The target was a DUF1294 domain-containing protein from Peptoniphilus.

Target sequence: MENIYIVIILNLMNFILYGLDKFKAKHKMWRISEKTLLTFSLVAGLGGLAGMEFFRHKTREKKFYIANFIGILATIYVTLK

Starting binder: SIKAIIREAILKITDTVLINLIEDLKEAIEEGGEESEEEIEEYSEMVIIAAIGNRIIRRLVAISEIEDLEEELEENQ

Computed backbone of the complex, before any changes:
């Protein structure tokens, strides 16, 4: 089983989660918890960081930057090593 | 190669985030006033986090790029 495909899928999921939470916030729907977003970001930081920037969501909260940068290190370890 | 695509994506996303945070910080400084002091501190902290993250990431990406180049040279022997 190739772990690289799992990492790609998790990053795509995390990117989508940031967009969904932004959409839900914009339409006053039930929000995705910060814990869920942070958890995905710790393992899929590239997708999370891209989602933060593309959707301009959570861009004033340093905890999301920290989590996503940590997740990028995890992504590098699995895909580039 | 897929590694080259991943390396490019990492560098582009992290560079874009840092540049945009620096721009946000500059806008906060130019606006001035009492409200902007809190924004300046917030963006300064996030710029520092992104700068440290980018420095580490660029080193790791450069190592990966060198490793790919070494493999290519061995295959051409």
């Amino acid at each position: 089983m190739e772990n690289i495909y799992i990492v790609i899928i998790l990053n795509l999921m995390n990117f989508i989660l940031y967009g969904l939470d932004k959409f839900k916030a914009k339409h006053k729907m039930w929000r995705i918890s910060e814990k869920t977003l942070l958890t995905f970001s710790l393992v899929a930081g590239l997708g999370g960081l891209a989602g933060m920037e593309f959707f301009r969501h959570k861009t004033r909260e340093k905890k999301f930057y920290i989590a996503n940068f940590i997740g990028i290190l995890a992504t590098i370890y699995v895909t580039l090593k | 190669s897929i590694k080259a695509i991943i390396r490019e994506a990492i560098l582009k996303i992290t560079d874009t985030v840092l540049i945009n945070l620096i721009e946000d910080l500059k806008e906060a400084i130019e606006e001035g006033g009492e409200e902007s002091e809190e924004e300046i501190e917030e963006y300064s902290e996030m710029v520092i986090i992104a700068a440290i993250g980018n420095r580490i990431i660029r080193r790791l990406v450069a190592i990966s790029e060198i490793e790919d180049l070494e493999e290519e040279l061995e295959e051409n022997q």

All structures and binding outcomes here were predicted by computation, not measured in experiments.

## Round 1: Ile63

The first substitution put leucine in place of Ile63, a residue in the binder's second helix that only grazed the target's Lys81. The modelled interaction got weaker, so the starting design remained the reference, the best design so far. Leu63 made no steady contact, and binder Thr14 lost target Phe69, suggesting that the altered branching was felt elsewhere in the interface.

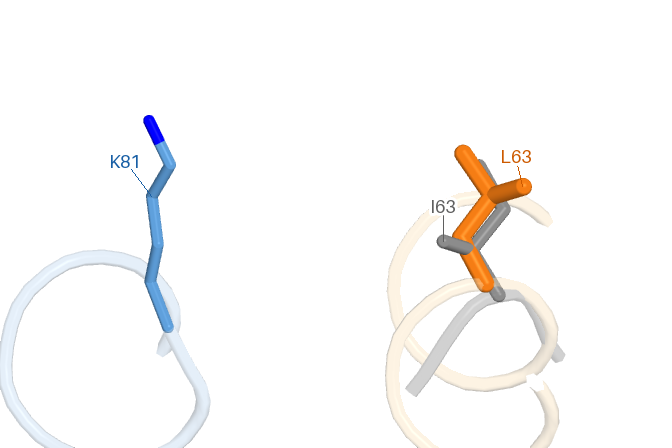
Leucine in place of Ile63 near target Lys81, with the old side chain gray, the new one orange and target residues blue. Only one of the repeated predictions is pictured each time, with dashes for its possible hydrogen bonds; the text counts only contacts that most of the models share.

## Round 2: Leu21 and Tyr43

Phenylalanine in place of Leu21, which lay against target Tyr65 from the first helix, was paired with glutamine in place of Tyr43, which brushed target Arg60 from the second. The calculation strongly disfavored the pair. Phe21 only skimmed target Met52, Thr59 and Tyr65, Gln43 had no stable partner, and binder Ile10 and Thr14 lost hydrophobic contacts despite some gains along the second helix. The larger ring may have fitted poorly, though neither substitution was tested alone.

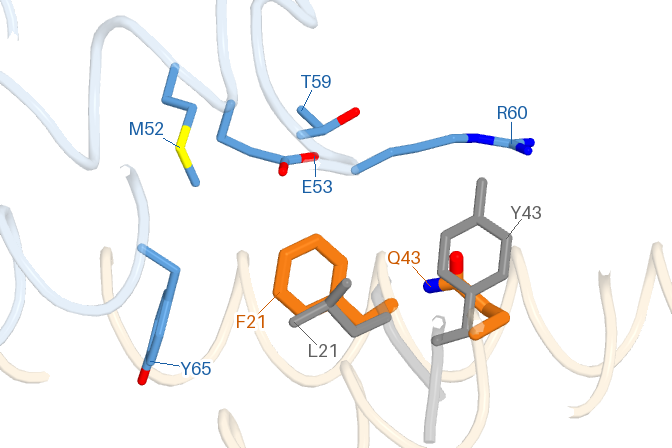
Phenylalanine in place of Leu21 and glutamine in place of Tyr43, with target Met52, Glu53, Thr59, Arg60 and Tyr65.

## Round 3: Lys3

Isoleucine went in place of Lys3, which rested on target Leu80 near the start of the first helix. The modelled interaction became much weaker, and the binder could not be placed with confidence. Lysine's flexible chain can cover a hydrophobic neighbor while keeping its charge in water, which may explain why a greasier residue was no substitute.

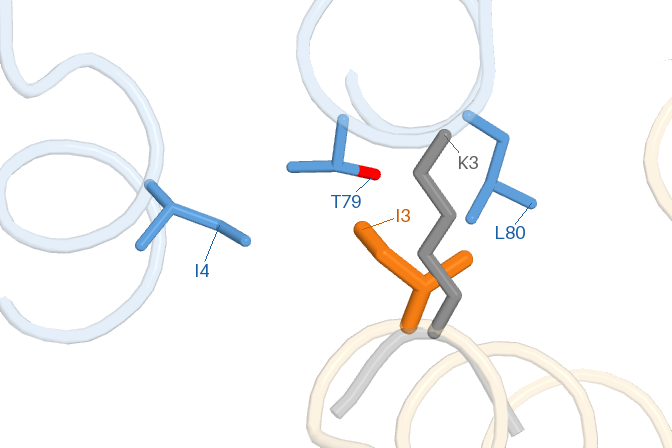
Isoleucine in place of Lys3, with target Ile4, Thr79 and Leu80.

## Round 4: Ala9 and Tyr43

This round combined glycine in place of Ala9 with phenylalanine in place of Tyr43. The old residues lightly touched target Leu46 and Arg60, respectively. The variant was heavily disfavored by the calculation, and no reliable binding geometry emerged. Glycine may have loosened the first helix, but loss of the tyrosine hydroxyl could also have mattered.

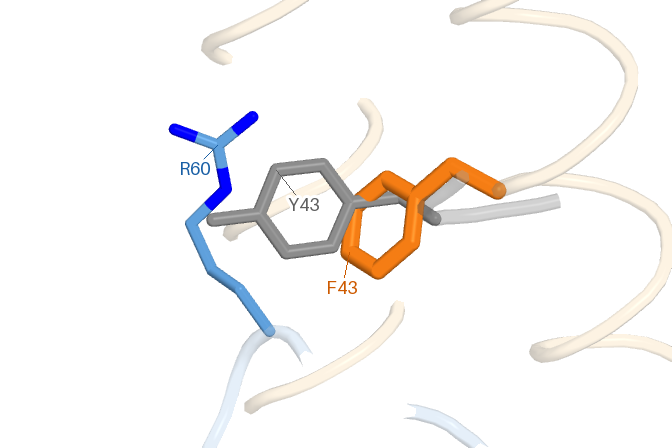
Phenylalanine in place of Tyr43 near target Arg60, with the variant overlaid on the earlier design's pose.

## Round 5: Met46

Serine was tried in place of Met46, a second-helix residue lying against target Arg60, Lys62 and Tyr65. The calculation favored it, and this variant became the reference. Ser46 kept only Tyr65, but binder Tyr43, Glu45 and Ile49 gained packing against target Arg60, Lys62 and Tyr65, respectively. Removing bulk probably let these neighbors settle closer.

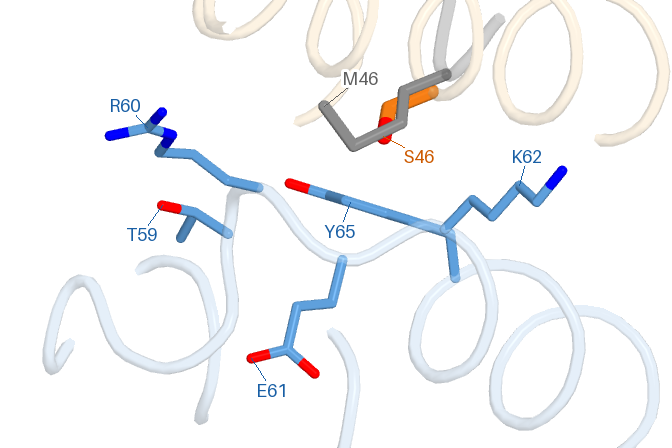
Serine in place of Met46, with target Thr59, Arg60, Glu61, Lys62 and Tyr65.

## Round 6: Asn54

Leucine in place of Asn54 altered a second-helix position at the fringe of target Phe69. The modelled interaction weakened sharply. With no dependable structure for the complex, contacts could not explain why a hydrophobic residue fared so poorly near an aromatic ring.

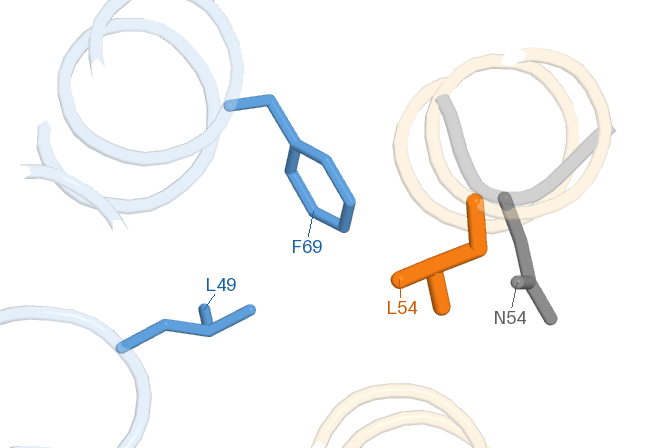
Leucine in place of Asn54 near target Leu49 and Phe69, with the variant overlaid on the earlier design's pose.

## Round 7: Asp24

The first helix received arginine in place of Asp24, which had formed a salt bridge with target Arg56. The modelled interaction got stronger, and the substitution was carried forward. Arg24 bridged to target Glu53 instead and lay along Arg56 despite their like charges, while binder Glu42 gained packing against target Arg60. Arginine's reach and broader contact surface plausibly outweighed the repulsion.

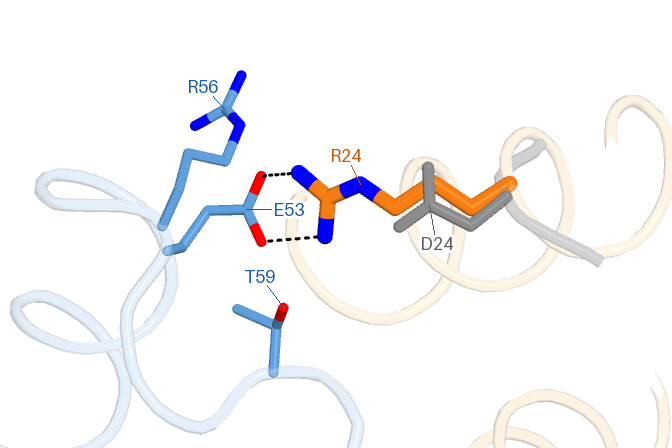
Arginine in place of Asp24, with target Glu53, Arg56 and Thr59.

## Round 8: Glu42

Glutamine in place of Glu42 removed the charge from a second-helix residue that both packed and formed a salt bridge with target Arg60. The calculation showed no clear preference, so the reference stood. Gln42 kept the packing and made a hydrogen bond to Arg60, suggesting that the charge was dispensable.

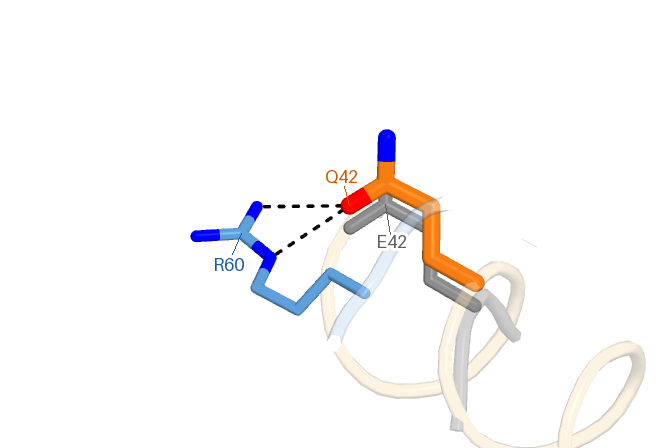
Glutamine in place of Glu42, beside target Arg60.

## Round 9: Glu38

One helical turn earlier, glutamine went in place of Glu38, which scarcely reached target Arg60. The modelled interaction was essentially unchanged, and Glu38 stayed. The glutamine's contact was just as marginal, so there was probably little to gain or lose.

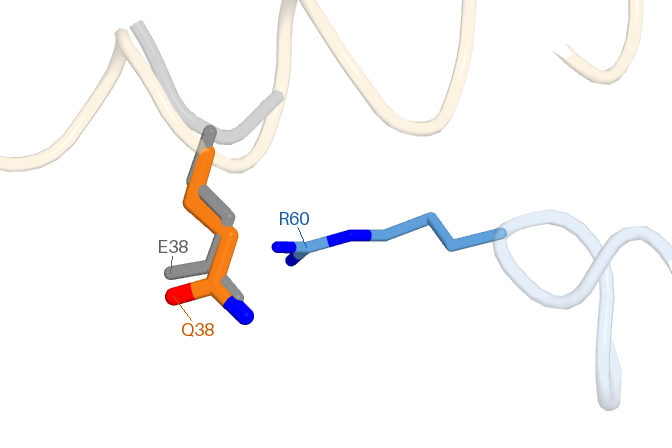
Glutamine in place of Glu38, near target Arg60.

## Round 10: Leu21 and Glu42

Valine in place of Leu21 came with proline in place of Glu42, changing partners of target Tyr65 and Arg60, respectively. The calculation disfavored the combination. Both new residues still touched those partners, but the salt bridge to Arg60 disappeared, and binder Ile10, Ile13 and Val17 each lost some packing. New hydrogen bonds from binder Arg24 and Ser46 evidently did not compensate. Proline may have distorted the second helix, or the shorter valine may have shifted the first.

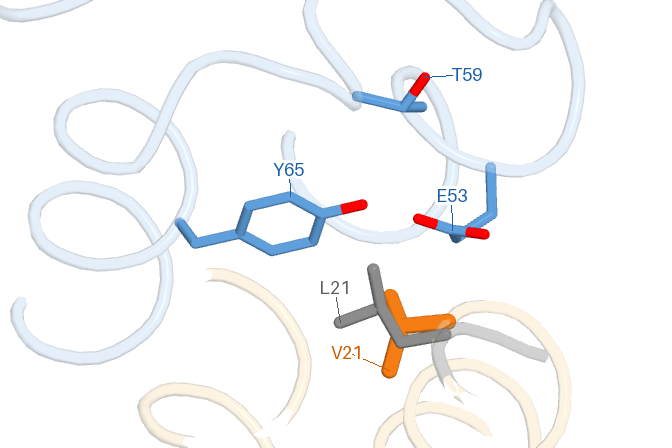
Valine in place of Leu21, with target Glu53, Thr59 and Tyr65.

## Round 11: Asn20 and Gly53

Aspartate went in place of Asn20, which hydrogen-bonded to target Glu53, and alanine in place of the binder's Gly53, which hardly met target Phe69. The modelled interaction held about level, and neither was kept. Asp20 put a negative charge beside Glu53, which lost its salt bridge to binder Arg24, while binder Ala53 and Ile49 gained packing against Phe69. Better packing may have offset poorer electrostatics.

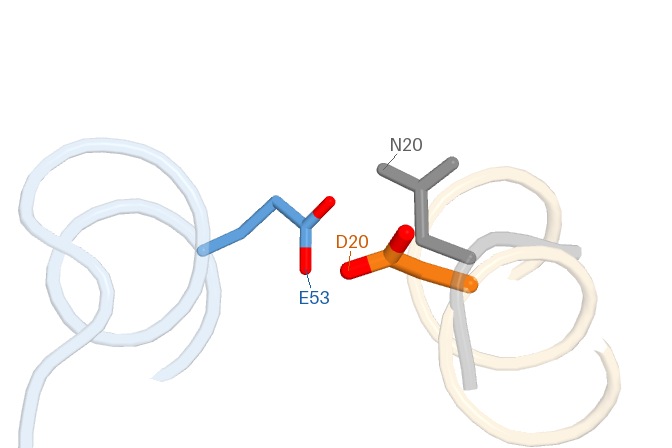
Aspartate in place of Asn20, beside target Glu53.

## Round 12: Ile49

Leucine was put in place of Ile49, which sat against target Lys62, Tyr65 and Ile66 from the second helix. This weakened the modelled interaction. Leu49 no longer reached Tyr65, and binder Thr14 parted from target Phe69. Since the two side chains are the same size, isoleucine's branching near the backbone probably fitted this surface better.

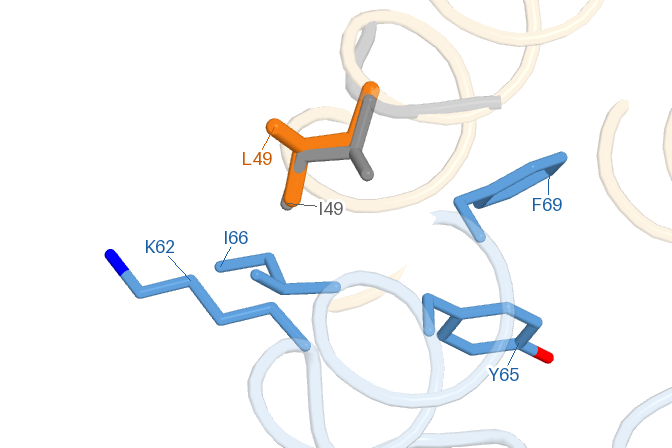
Leucine in place of Ile49, with target Lys62, Tyr65, Ile66 and Phe69.

## Round 13: Ile2 and Ile13

The first helix took arginine in place of Ile2, which touched target Ile4, and leucine in place of Ile13, which covered target Leu46, Leu49 and Ala50. Favored by the calculation, the pair entered the reference. Arg2 formed a salt bridge with target Glu2 and Leu13 kept the same hydrophobic partners, although binder Ile6 lost target Thr79. The new charge pair was a plausible source of the gain, but its effect could not be separated from the leucine's.

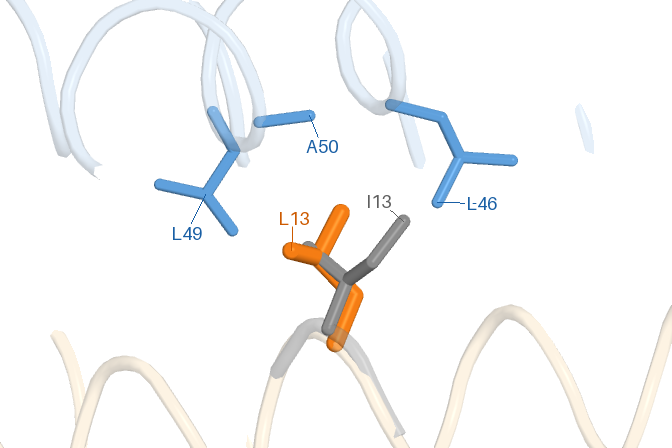
Leucine in place of Ile13, with target Leu46, Leu49 and Ala50.

## Round 14: Glu42

Alanine in place of Glu42 cut back the side chain that bridged to target Arg60. It made no appreciable difference to the modelled interaction and was not adopted. Ala42 still lay against Arg60, implying that this position needed neither a salt bridge nor a hydrogen bond.

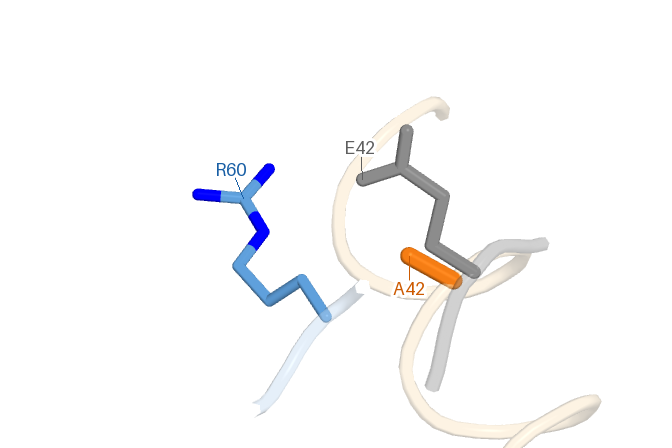
Alanine in place of Glu42, beside target Arg60.

## Round 15: Arg24 and Ala50

Glutamate in place of Arg24, the partner of target Glu53 and Arg56, accompanied leucine in place of binder Ala50, which sat against target Phe69. The modelled interaction got weaker. Glu24 bridged to Arg56, giving up Glu53, and Leu50 met target Tyr65 rather than Phe69. Binder Ile49 lost Tyr65, and binder Thr14 lost Phe69. Crowding by leucine, loss of the arginine, or both could have been responsible.

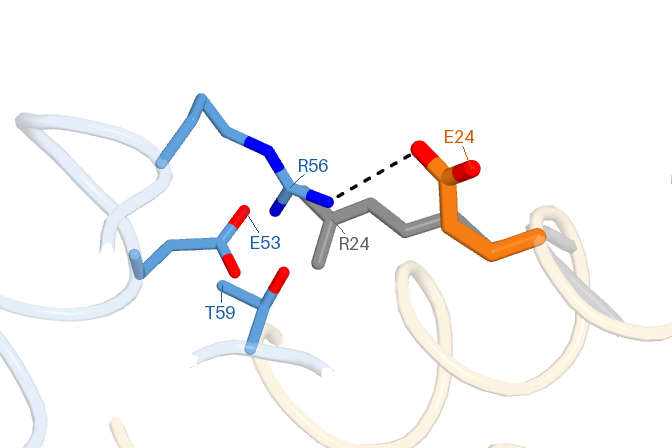
Glutamate in place of Arg24, with target Glu53, Arg56 and Thr59.

## Round 16: Lys3 and Leu21

This variant carried glutamate in place of Lys3 and phenylalanine in place of Leu21, whose side chains had met target Leu80 and Tyr65, respectively. The calculation disfavored it by a wide margin and found no trustworthy arrangement of the complex. Either substitution might have contributed, given the results at these positions in rounds 2 and 3.

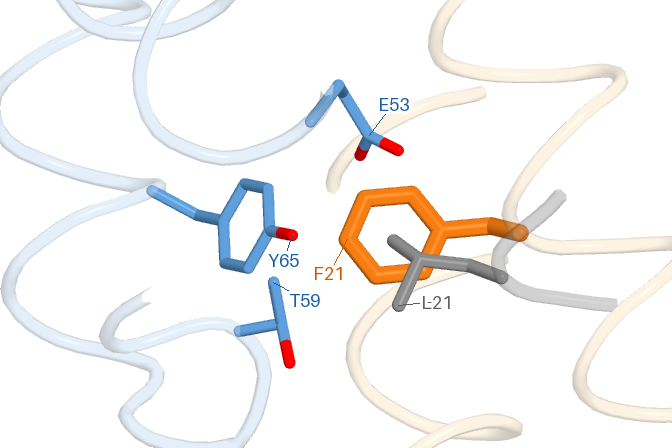
Phenylalanine in place of Leu21, with target Glu53, Thr59 and Tyr65.

## Round 17: Ile10

Methionine went in place of Ile10, a first-helix residue contacting target Leu46 and Ile76. The calculation rated the two about equal, leaving the reference unchanged. Met10 kept both partners and also reached target Ile72 and Thr75. The cost of ordering a more flexible side chain may have cancelled the added contact.

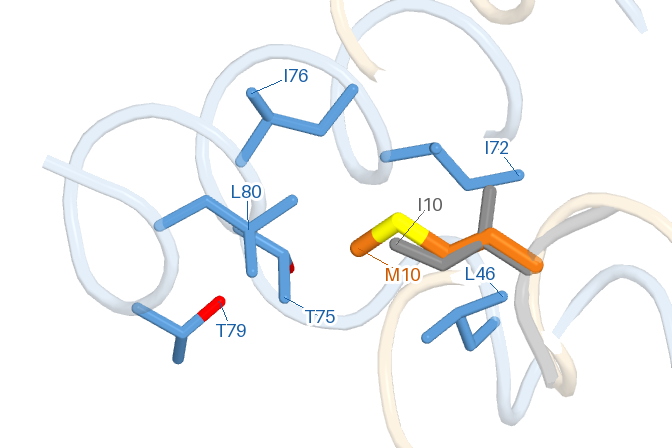
Methionine in place of Ile10, with target Leu46, Ile72, Thr75, Ile76, Thr79 and Leu80.

## Round 18: Glu42

Glutamine in place of Glu42, the salt-bridge partner of target Arg60, was tried again, now alongside binder Arg2 and Leu13. The modelled interaction stayed about the same, and glutamate was retained. A hydrogen bond again replaced the salt bridge, consistent with a tolerant position, and binder Ile49 lost target Lys62 at no evident cost.

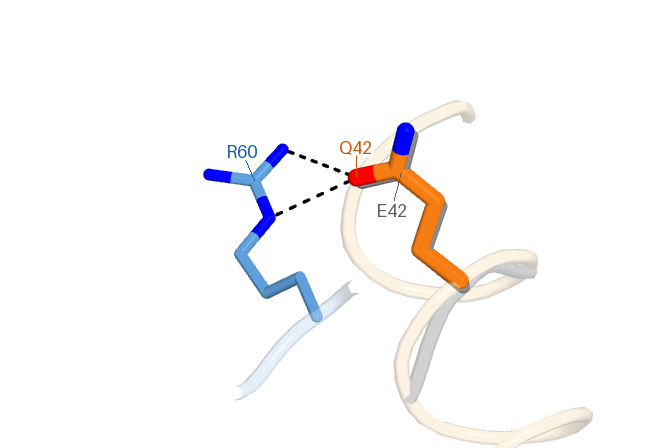
Glutamine in place of Glu42, with target Arg60.

## The resulting design

The best design overall carried arginine in place of Ile2, leucine in place of Ile13, arginine in place of Asp24 and serine in place of Met46. Its modelled interaction was much stronger than the starting binder's, and its interface was predicted with confidence.

Final binder: SRKAIIREAILKLTDTVLINLIERLKEAIEEGGEESEEEIEEYSESVIIAAIGNRIIRRLVAISEIEDLEEELEENQ

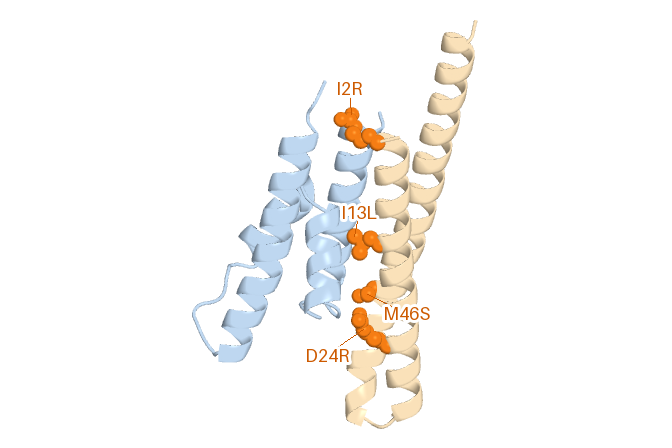
The whole final complex, with the target pale blue, the binder pale orange and side chains that differ from the start as orange spheres.

## What the predictions favored

The predictions favored two helices presenting a closely fitted hydrophobic face. Binder Ile6, Ile10, Leu13, Val17, Ile57 and Leu60 covered target Leu46, Leu49, Phe69, Ile76 and Leu80. Around target Tyr65 and Phe69, shape seemed to matter more than bulk, with the binder doing best with leucine at 21, isoleucine at 49 and small residues at 46 and 50.

At the edges, the calculation preferred long, basic binder side chains: Lys3 over target Leu80, Arg24 by target Glu53 and Arg56, and Arg2, tested only together with Leu13, by target Glu2. Negative charge at binder position 38 or 42 was optional.

The substitutions to avoid on these predictions were isoleucine at binder position 3 and leucine at 49, 54 or 63. Glutamate at 3 or 24, phenylalanine or valine at 21, leucine at 50, replacements for Tyr43, and helix-weakening glycine at 9 or proline at 42 also called for caution, though each was disfavored only as part of a pair.